# Designing a nanobody against a bacterial phosphoribosyl-ATP pyrophosphatase

The target is a bacterial phosphoribosyl-ATP pyrophosphatase: MTEQNHILDAVYGVILARKATQTENSYTASLMRKGLDSVLKKVGEEATELVIAGKGGVADEVVYEAADLFFHTLLLLSYQDIPLERVYTELRRRFGISGIDEKNSRTT

The starting nanobody, numbered sequentially along its chain, is: EVQLVESGGGLVQPGRSLTLSCAASGFTYRIIFMGWYRQAPGKQRELVAAIAGGGTEYADSVKGRFTISRDNAKNSIYLQMNSLRPEDTALYYCAAYASYSTNPYWGQGTQVTVSS

Co-folded model of the target and the binder:
């Protein structure tokens, strides 16, 4: 398998780095300083926006809101110190339950 | 064991250039972020330049003067520092995040001193 960095890996790495550096202008750092409830609220809000976009049926709007939900989900994972790879592992577990054996080896 | 080894620091005059190198070894999981940080005496550590996926980021204070690059075959990143200023004086650290961790790996740092 050709290992290219997934865009979610790259985004998550940047989120982790911004969390650690306390940059004043970083949206990531700012939201996290407000606390867990603020991060959770954003996740709920973006999920609601995706529902609305899905009802509206405009593809570009659905893409925009899906990306926003993904981003804030990654923020939540980072806030709680949960590696993104654990989400991938869970999805692979579910995929393997359906009878598909998708073992990925990473060379780095 | 996981290692990040920096090199290329030194004492240089203002306006000159340096290239820093960081070699990564011993990682069993994918590296999802690498970057250069610096810390001047009495200041907090700050991100200078980073590479993640196909994208790069720079601190505003170094844009146009510093360039980060990656050599995947050597598992290394570089920081080309041009037009160095006394304000760039700091201990420069290489950092990396691996896919199965939320804590960074750090090198020991390489000193850059820009002085007349």
């Amino acid at each position: 398998m050709t290992e290219q960095n997934h865009i979610l890996d790259a985004v998550y790495g940047v989120i982790l780095a911004r969390k650690a550096t306390q940059t004043e202008n970083s949206y990531t750092a700012s939201l996290m300083r407000k606390g867990l409830d603020s991060v959770l609220k954003k996740v709920g809000e973006e999920a609601t926006e995706l529902v609305i976009a899905g009802k509206g049926g405009v593809a570009d709007e659905v893409v925009y809101e899906a990306a926003d939900l993904f981003f804030h989900t990654l923020l939540l994972l980072s806030y709680q110190d949960i590696p993104l790879e654990r989400v991938y592992t869970e999805l692979r577990r579910r995929f393997g339950i359906s009878g598909i054996d998708e073992k990925n080896s990473r060379t780095t | 064991e996981v290692q990040l080894v920096e090199s290329g620091g030194g004492l240089v005059q203002p306006g000159r250039s340096l290239t820093l190198s960081c070699a990564a070894s011993g990682f069993t999981y994918r590296i999802i972020f690498m970057g250069w940080y610096r810390q001047a005496p009495g200041k907090q550590r700050e991100l200078v330049a980073a590479i993640a996926g196909g994208g790069t980021e720079y601190a505003d204070s170094v844009k146009g003067r510093f360039t980060i690059s990656r050599d995947n075959a050597k598992n290394s990143i570089y920081l080309q520092m041009n037009s160095l200023r006394p304000e760039d004086t700091a201990l420069y650290y290489c950092a990396a995040y691996a896919s199965y961790s939320t804590n960074p790996y750090w090198g020991q740092g390489t000193q850059v001193t820009v002085s007349s």

All structures here are computed models, and the binding outcomes are predictions drawn from them, not measurements.

## CDR3 and its neighbouring loops

Trial 1 combines A52R/Y97F/S99G/S101A, and predicted binding is sharply reduced. In the starting nanobody, our reference, A52 in CDR2 rests on target A10. In CDR3, Y97 lies against target L16 and A17 and hydrogen bonds to the L16 backbone, while both serines only graze the surface. The mutant cannot be placed reliably. Arginine may be too bulky at position 52, but no single mutation can be blamed.

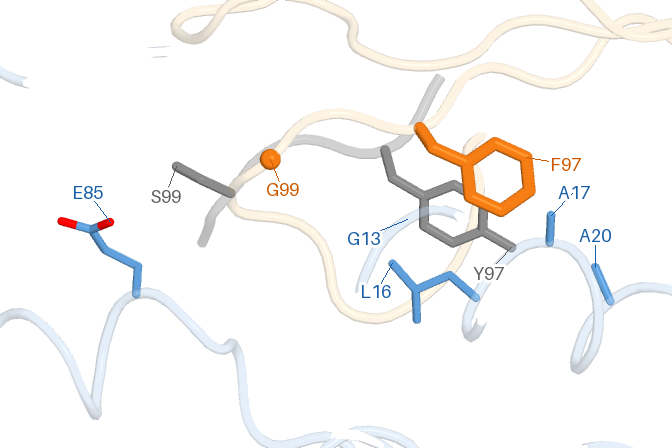
Y97F/S99G near target L16, A17 and E85, with old side chains in gray, new ones in orange and target residues in blue. Here and below, any dashes link polar atoms that lie close in one sampled model; the text follows the consensus of the predictions, so the two can differ.

Trial 2, S99F alone, is predicted to bind far worse. The serine sits at the edge of target P83, L84 and E85, and phenylalanine leaves the model without a dependable binding arrangement. The large ring may be hard to accommodate in this version of CDR3.

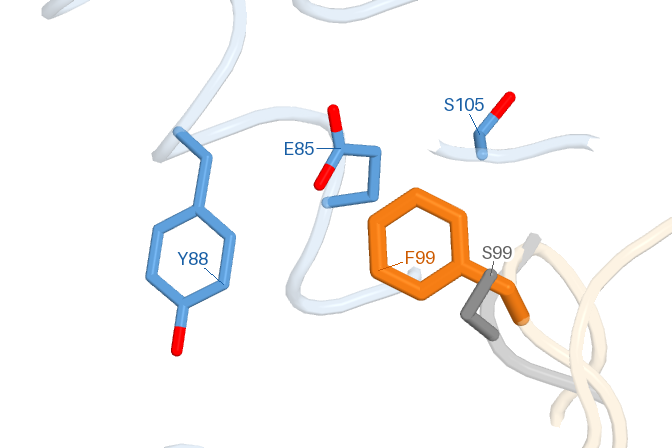
S99F beside target E85, Y88 and S105.

Trial 3 makes F33A in CDR1, leaving predicted binding essentially unchanged. The ring covers target G13, V14 and A17, whereas alanine reaches only G13. Binder Y37 gains a hydrogen bond to the target's A17 backbone and contact with its A20, but binder Y97 loses its hydrogen bond. Gains and losses may cancel, and the starting design remains the reference.

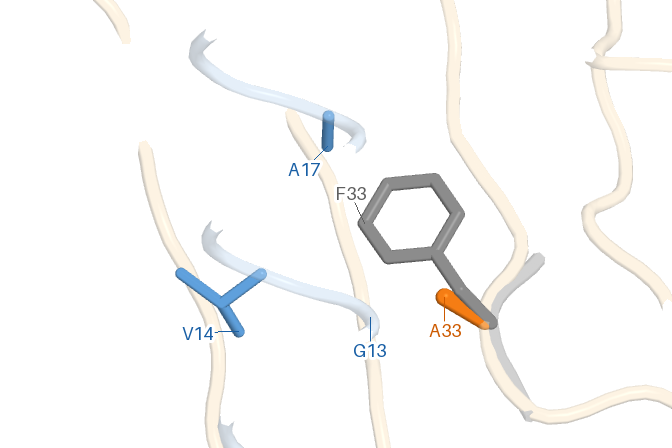
F33A facing target G13, V14 and A17.

With G55I/Y97F/S99F/Y100N in trial 4, the modelled interaction gets stronger, and this becomes the reference. In CDR2, a glycine with no lasting contact gives way to an isoleucine against target A10, V11 and V14, a nonpolar helix face suited to a branched hydrocarbon. F97 keeps the packing on target L16 and A17 without the hydrogen bond. F99 reaches target D9, L84, E85 and Y88, while N100 keeps target E85 and releases R86.

The same S99F that does so poorly alone is accommodated here, perhaps because the smaller residue at 100 makes room or I55 steadies the complex. The credit belongs to the combination.

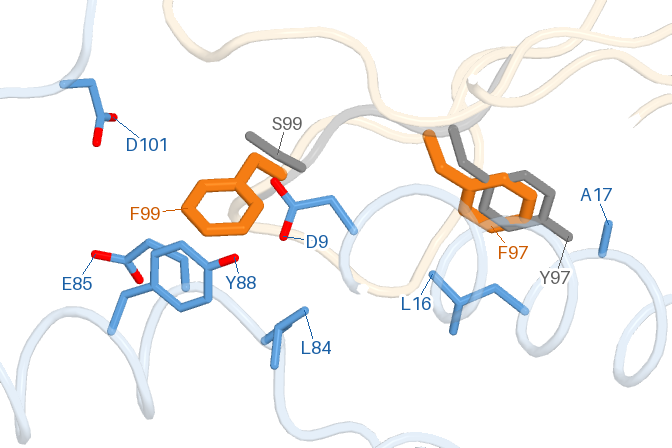
S99F/Y97F with target L16, A17, L84, E85 and Y88.

## CDR1 and CDR2 along the N-terminal helix

Trial 5, I32V in CDR1, underperforms the new reference in silico. Isoleucine lies over target G13, where the lack of a side chain exposes the helix. Valine loses that contact, although its backbone hydrogen bonds to target N5. The extra reach of isoleucine seems to matter more than this bond or those gained in the framework.

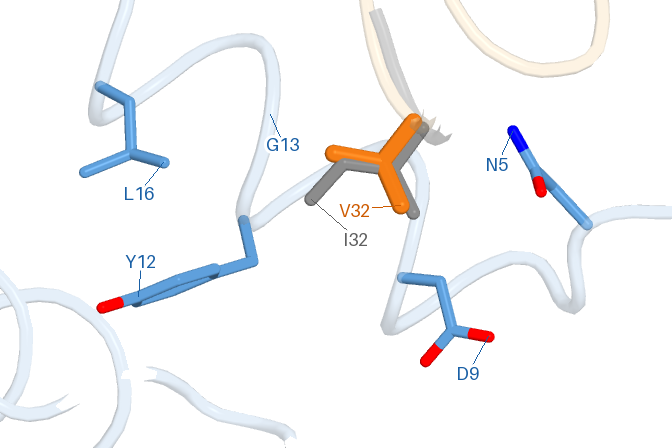
I32V near target N5, D9 and G13.

Trial 6 introduces T56I in CDR2, and predicted binding is improved, so the mutation joins the reference. Neither side chain touches the target consistently. Framework residue Y37 gains a hydrogen bond to the target's A17 backbone, but that also happens in trials 3 and 5 without a net benefit. The contacts do not fully explain the gain.

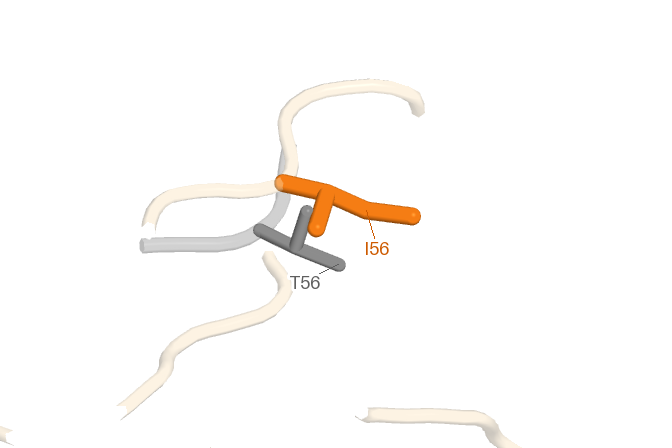
T56I, with no target residue close enough to be drawn.

Trial 7 applies R30G/I55L/E57R/F97Y, and the modelled interaction gets much weaker. In the reference, binder R30 and E57 form salt bridges with target D9 and R18, respectively, while I55 and F97 supply nonpolar packing. The mutant has no trustworthy placement. Removing both bridges and putting a positive charge opposite target R18 is a plausible cause, though the subtler swaps may contribute.

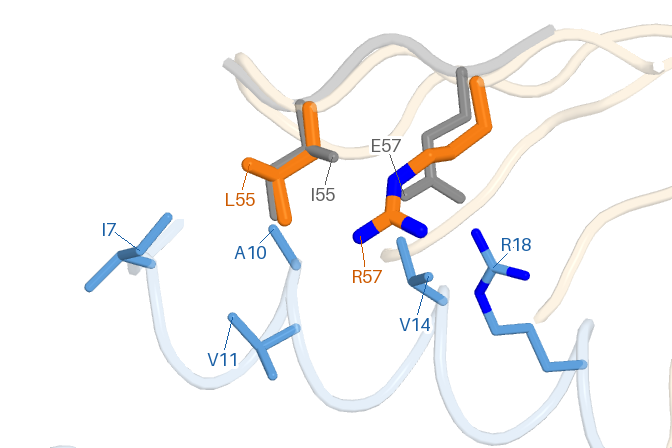
I55L/E57R alongside target A10, V11, V14 and R18.

## The loop edges and the patch around target P83

Trial 8, R30P/G54E/F99S/S101T, is predicted to bind worse. Proline gives up the salt bridge to target D9. Serine replaces the ring lying on target L84, E85 and Y88, and only skims the surface. Binder E54 finds no stable partner, and T101 stays peripheral. New contacts with target M1 apparently do not make up for the losses.

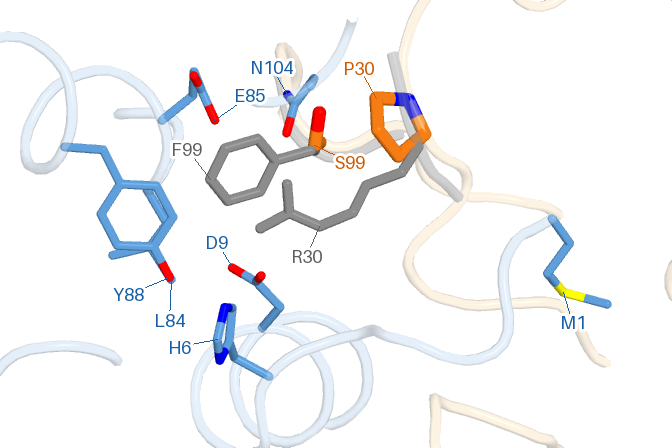
F99S/R30P with target M1, D9, L84, E85 and Y88.

Trial 9 isolates S101T, and predicted binding holds level. Either side chain merely brushes target L16 and P83, suggesting that the decline in trial 8 comes from the other mutations. The reference keeps serine.

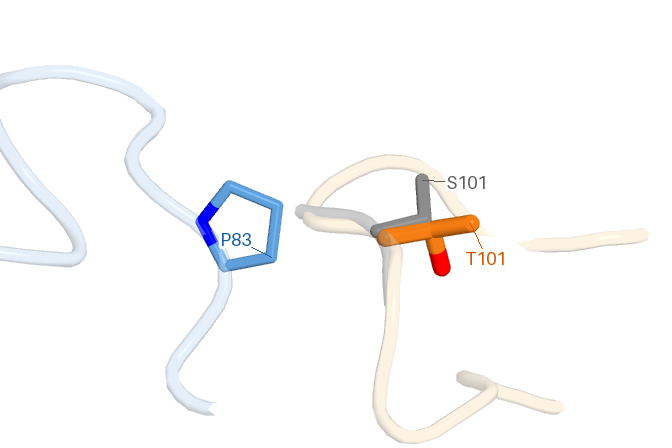
S101T next to target P83.

In trial 10, T102K in CDR3 reduces predicted binding. Threonine nestles among target L16, D81, I82 and P83, while lysine retains only D81. Despite the opposite charges, no salt bridge appears. A long, flexible side chain seems a poor match for this compact site.

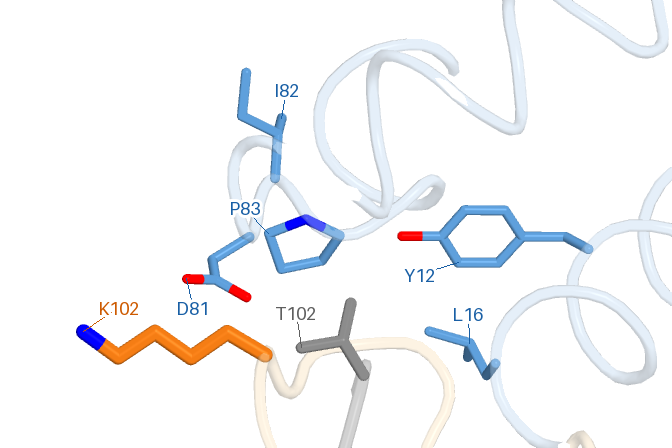
T102K among target L16, D81, I82 and P83.

## CDR1 over target G13

Trial 11 revisits F33A, which outperforms the reference in silico and is carried forward. As before, alanine keeps target G13 and lets go of V14 and A17. This time nothing is lost elsewhere: binder Y37 and F97 gain contact with target A20, and framework Q44 reaches target T23.

Removing the ring may let the surrounding surface settle closer. In trial 3 the mutation costs the hydrogen bond from binder Y97, but F97 has none to lose, which could help explain the difference.

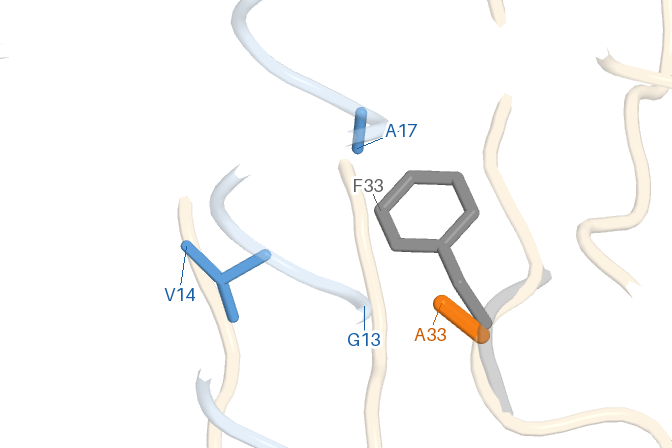
F33A against target G13, V14 and A17.

## CDR3 beside target D81 to E85

Trial 12 tests N100D, with no appreciable change in predicted binding. Both similarly shaped residues touch target E85. Placing an acid beside another acid brings no evident penalty, perhaps because water screens the charges. Asparagine stays in the reference.

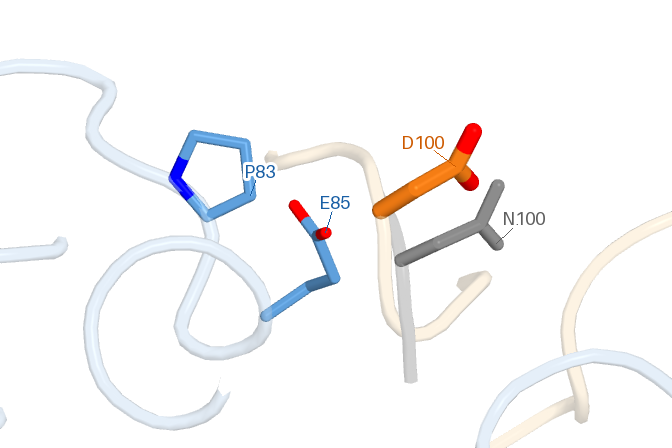
N100D near target P83 and E85.

With T102W in trial 13, the modelled interaction gets weaker. Tryptophan touches target D81 and P83 but loses threonine's contacts with L16 and I82. Like lysine, it appears too large to tuck in, so the bigger side chain reaches less of the site.

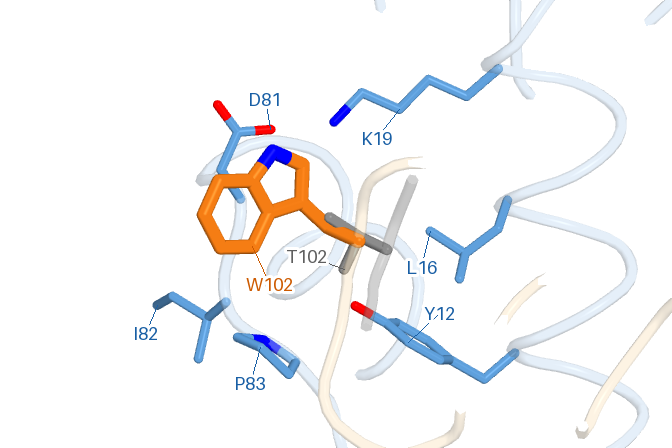
T102W beside target L16, D81, I82 and P83.

## CDR2 and the rim of the interface

Trial 14, G53D in CDR2, performs on a par with the reference in silico and is not kept. Glycine and aspartate both make only glancing contact with target N5 and A10, so the added charge seems to have little to act on.

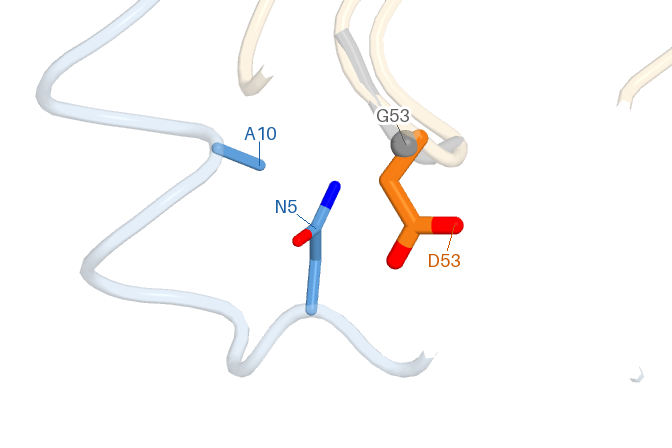
G53D near target N5 and A10.

Trial 15 makes A50L, also in CDR2, and predicted binding stays about the same. Alanine scarcely reaches target A17, whereas leucine sits against both V14 and A17. The contacts do not show why this extra nonpolar packing brings no gain, and the reference retains alanine.

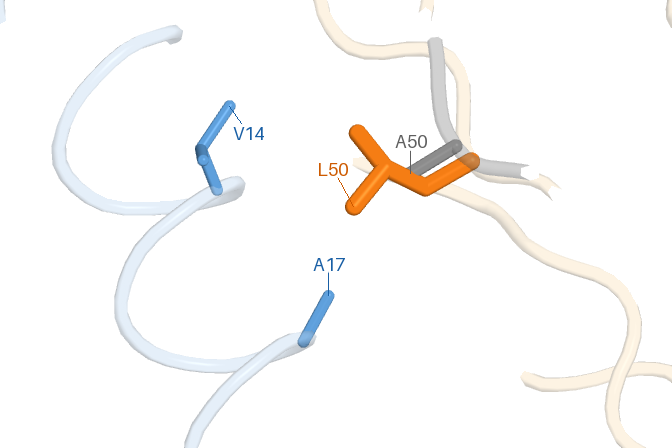
A50L facing target V14 and A17.

Trial 16 combines Y29H/E57D/F99K/T102N and is predicted to bind about as well as the reference, which stays in place. H29 trades contact with target K103 for hydrogen bonds to the backbone of target N104 and R106. D57 preserves the salt bridge to target R18. K99 exchanges packing on target L84 and Y88 for a salt bridge to its E85. N102 hydrogen bonds to target Y12 but loses that chain's I82 and P83. The new polar contacts may roughly offset the lost packing, though the individual effects cannot be separated.

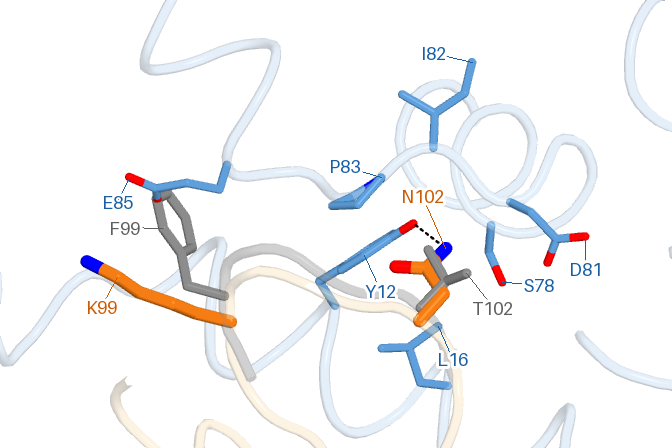
T102N/F99K with target Y12, L16, D81 and E85.

## What this target wants from a binder

The best design is the reference from trial 11, carrying F33A/G55I/T56I/Y97F/S99F/Y100N. It is predicted to bind far better than the start, and its interface is modelled with confidence.

Its sequence is: EVQLVESGGGLVQPGRSLTLSCAASGFTYRIIAMGWYRQAPGKQRELVAAIAGGIIEYADSVKGRFTISRDNAKNSIYLQMNSLRPEDTALYYCAAFAFNSTNPYWGQGTQVTVSS

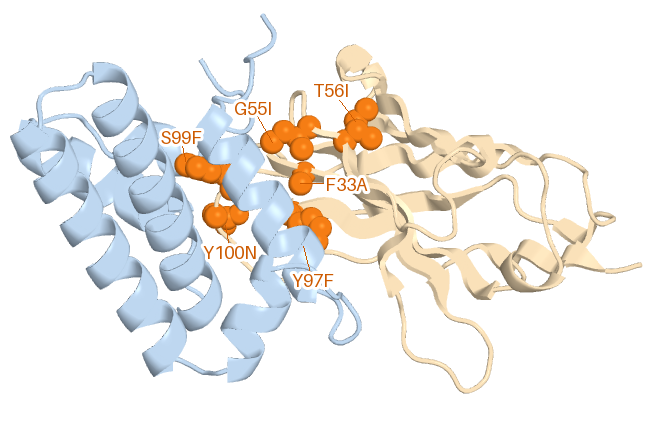
The final complex, with the target in pale blue, the binder in pale orange and side chains that differ from the start as orange spheres.

The predictions favor nonpolar cover for the target's N-terminal helix: binder I55 on target A10, V11 and V14, binder I32 over target G13, and binder F97 on target L16, A17 and A20. Binder F99 extends the interface to target L84, E85 and Y88. The support for I55, F97 and F99 comes as a group, together with N100. In that setting, isoleucine at 56 helps without direct contact, and a small alanine at 33 then appears to bring framework Y37 and Q44 closer.

Around this core, the models favor a positive residue at binder position 30 opposite target D9, an acidic one at 57 opposite target R18, and a compact one such as threonine at 102. Binder positions 50, 53, 100 and 101 tolerate the single substitutions tried.

The predictions argue against long or bulky residues at 102, shortening I32, and installing F99 alone in the starting loop. Combinations that remove the salt bridges or put arginine at 52 also fare poorly. Context matters throughout, so a mutation that is neutral or harmful in one background can be worth trying again once its neighbours change.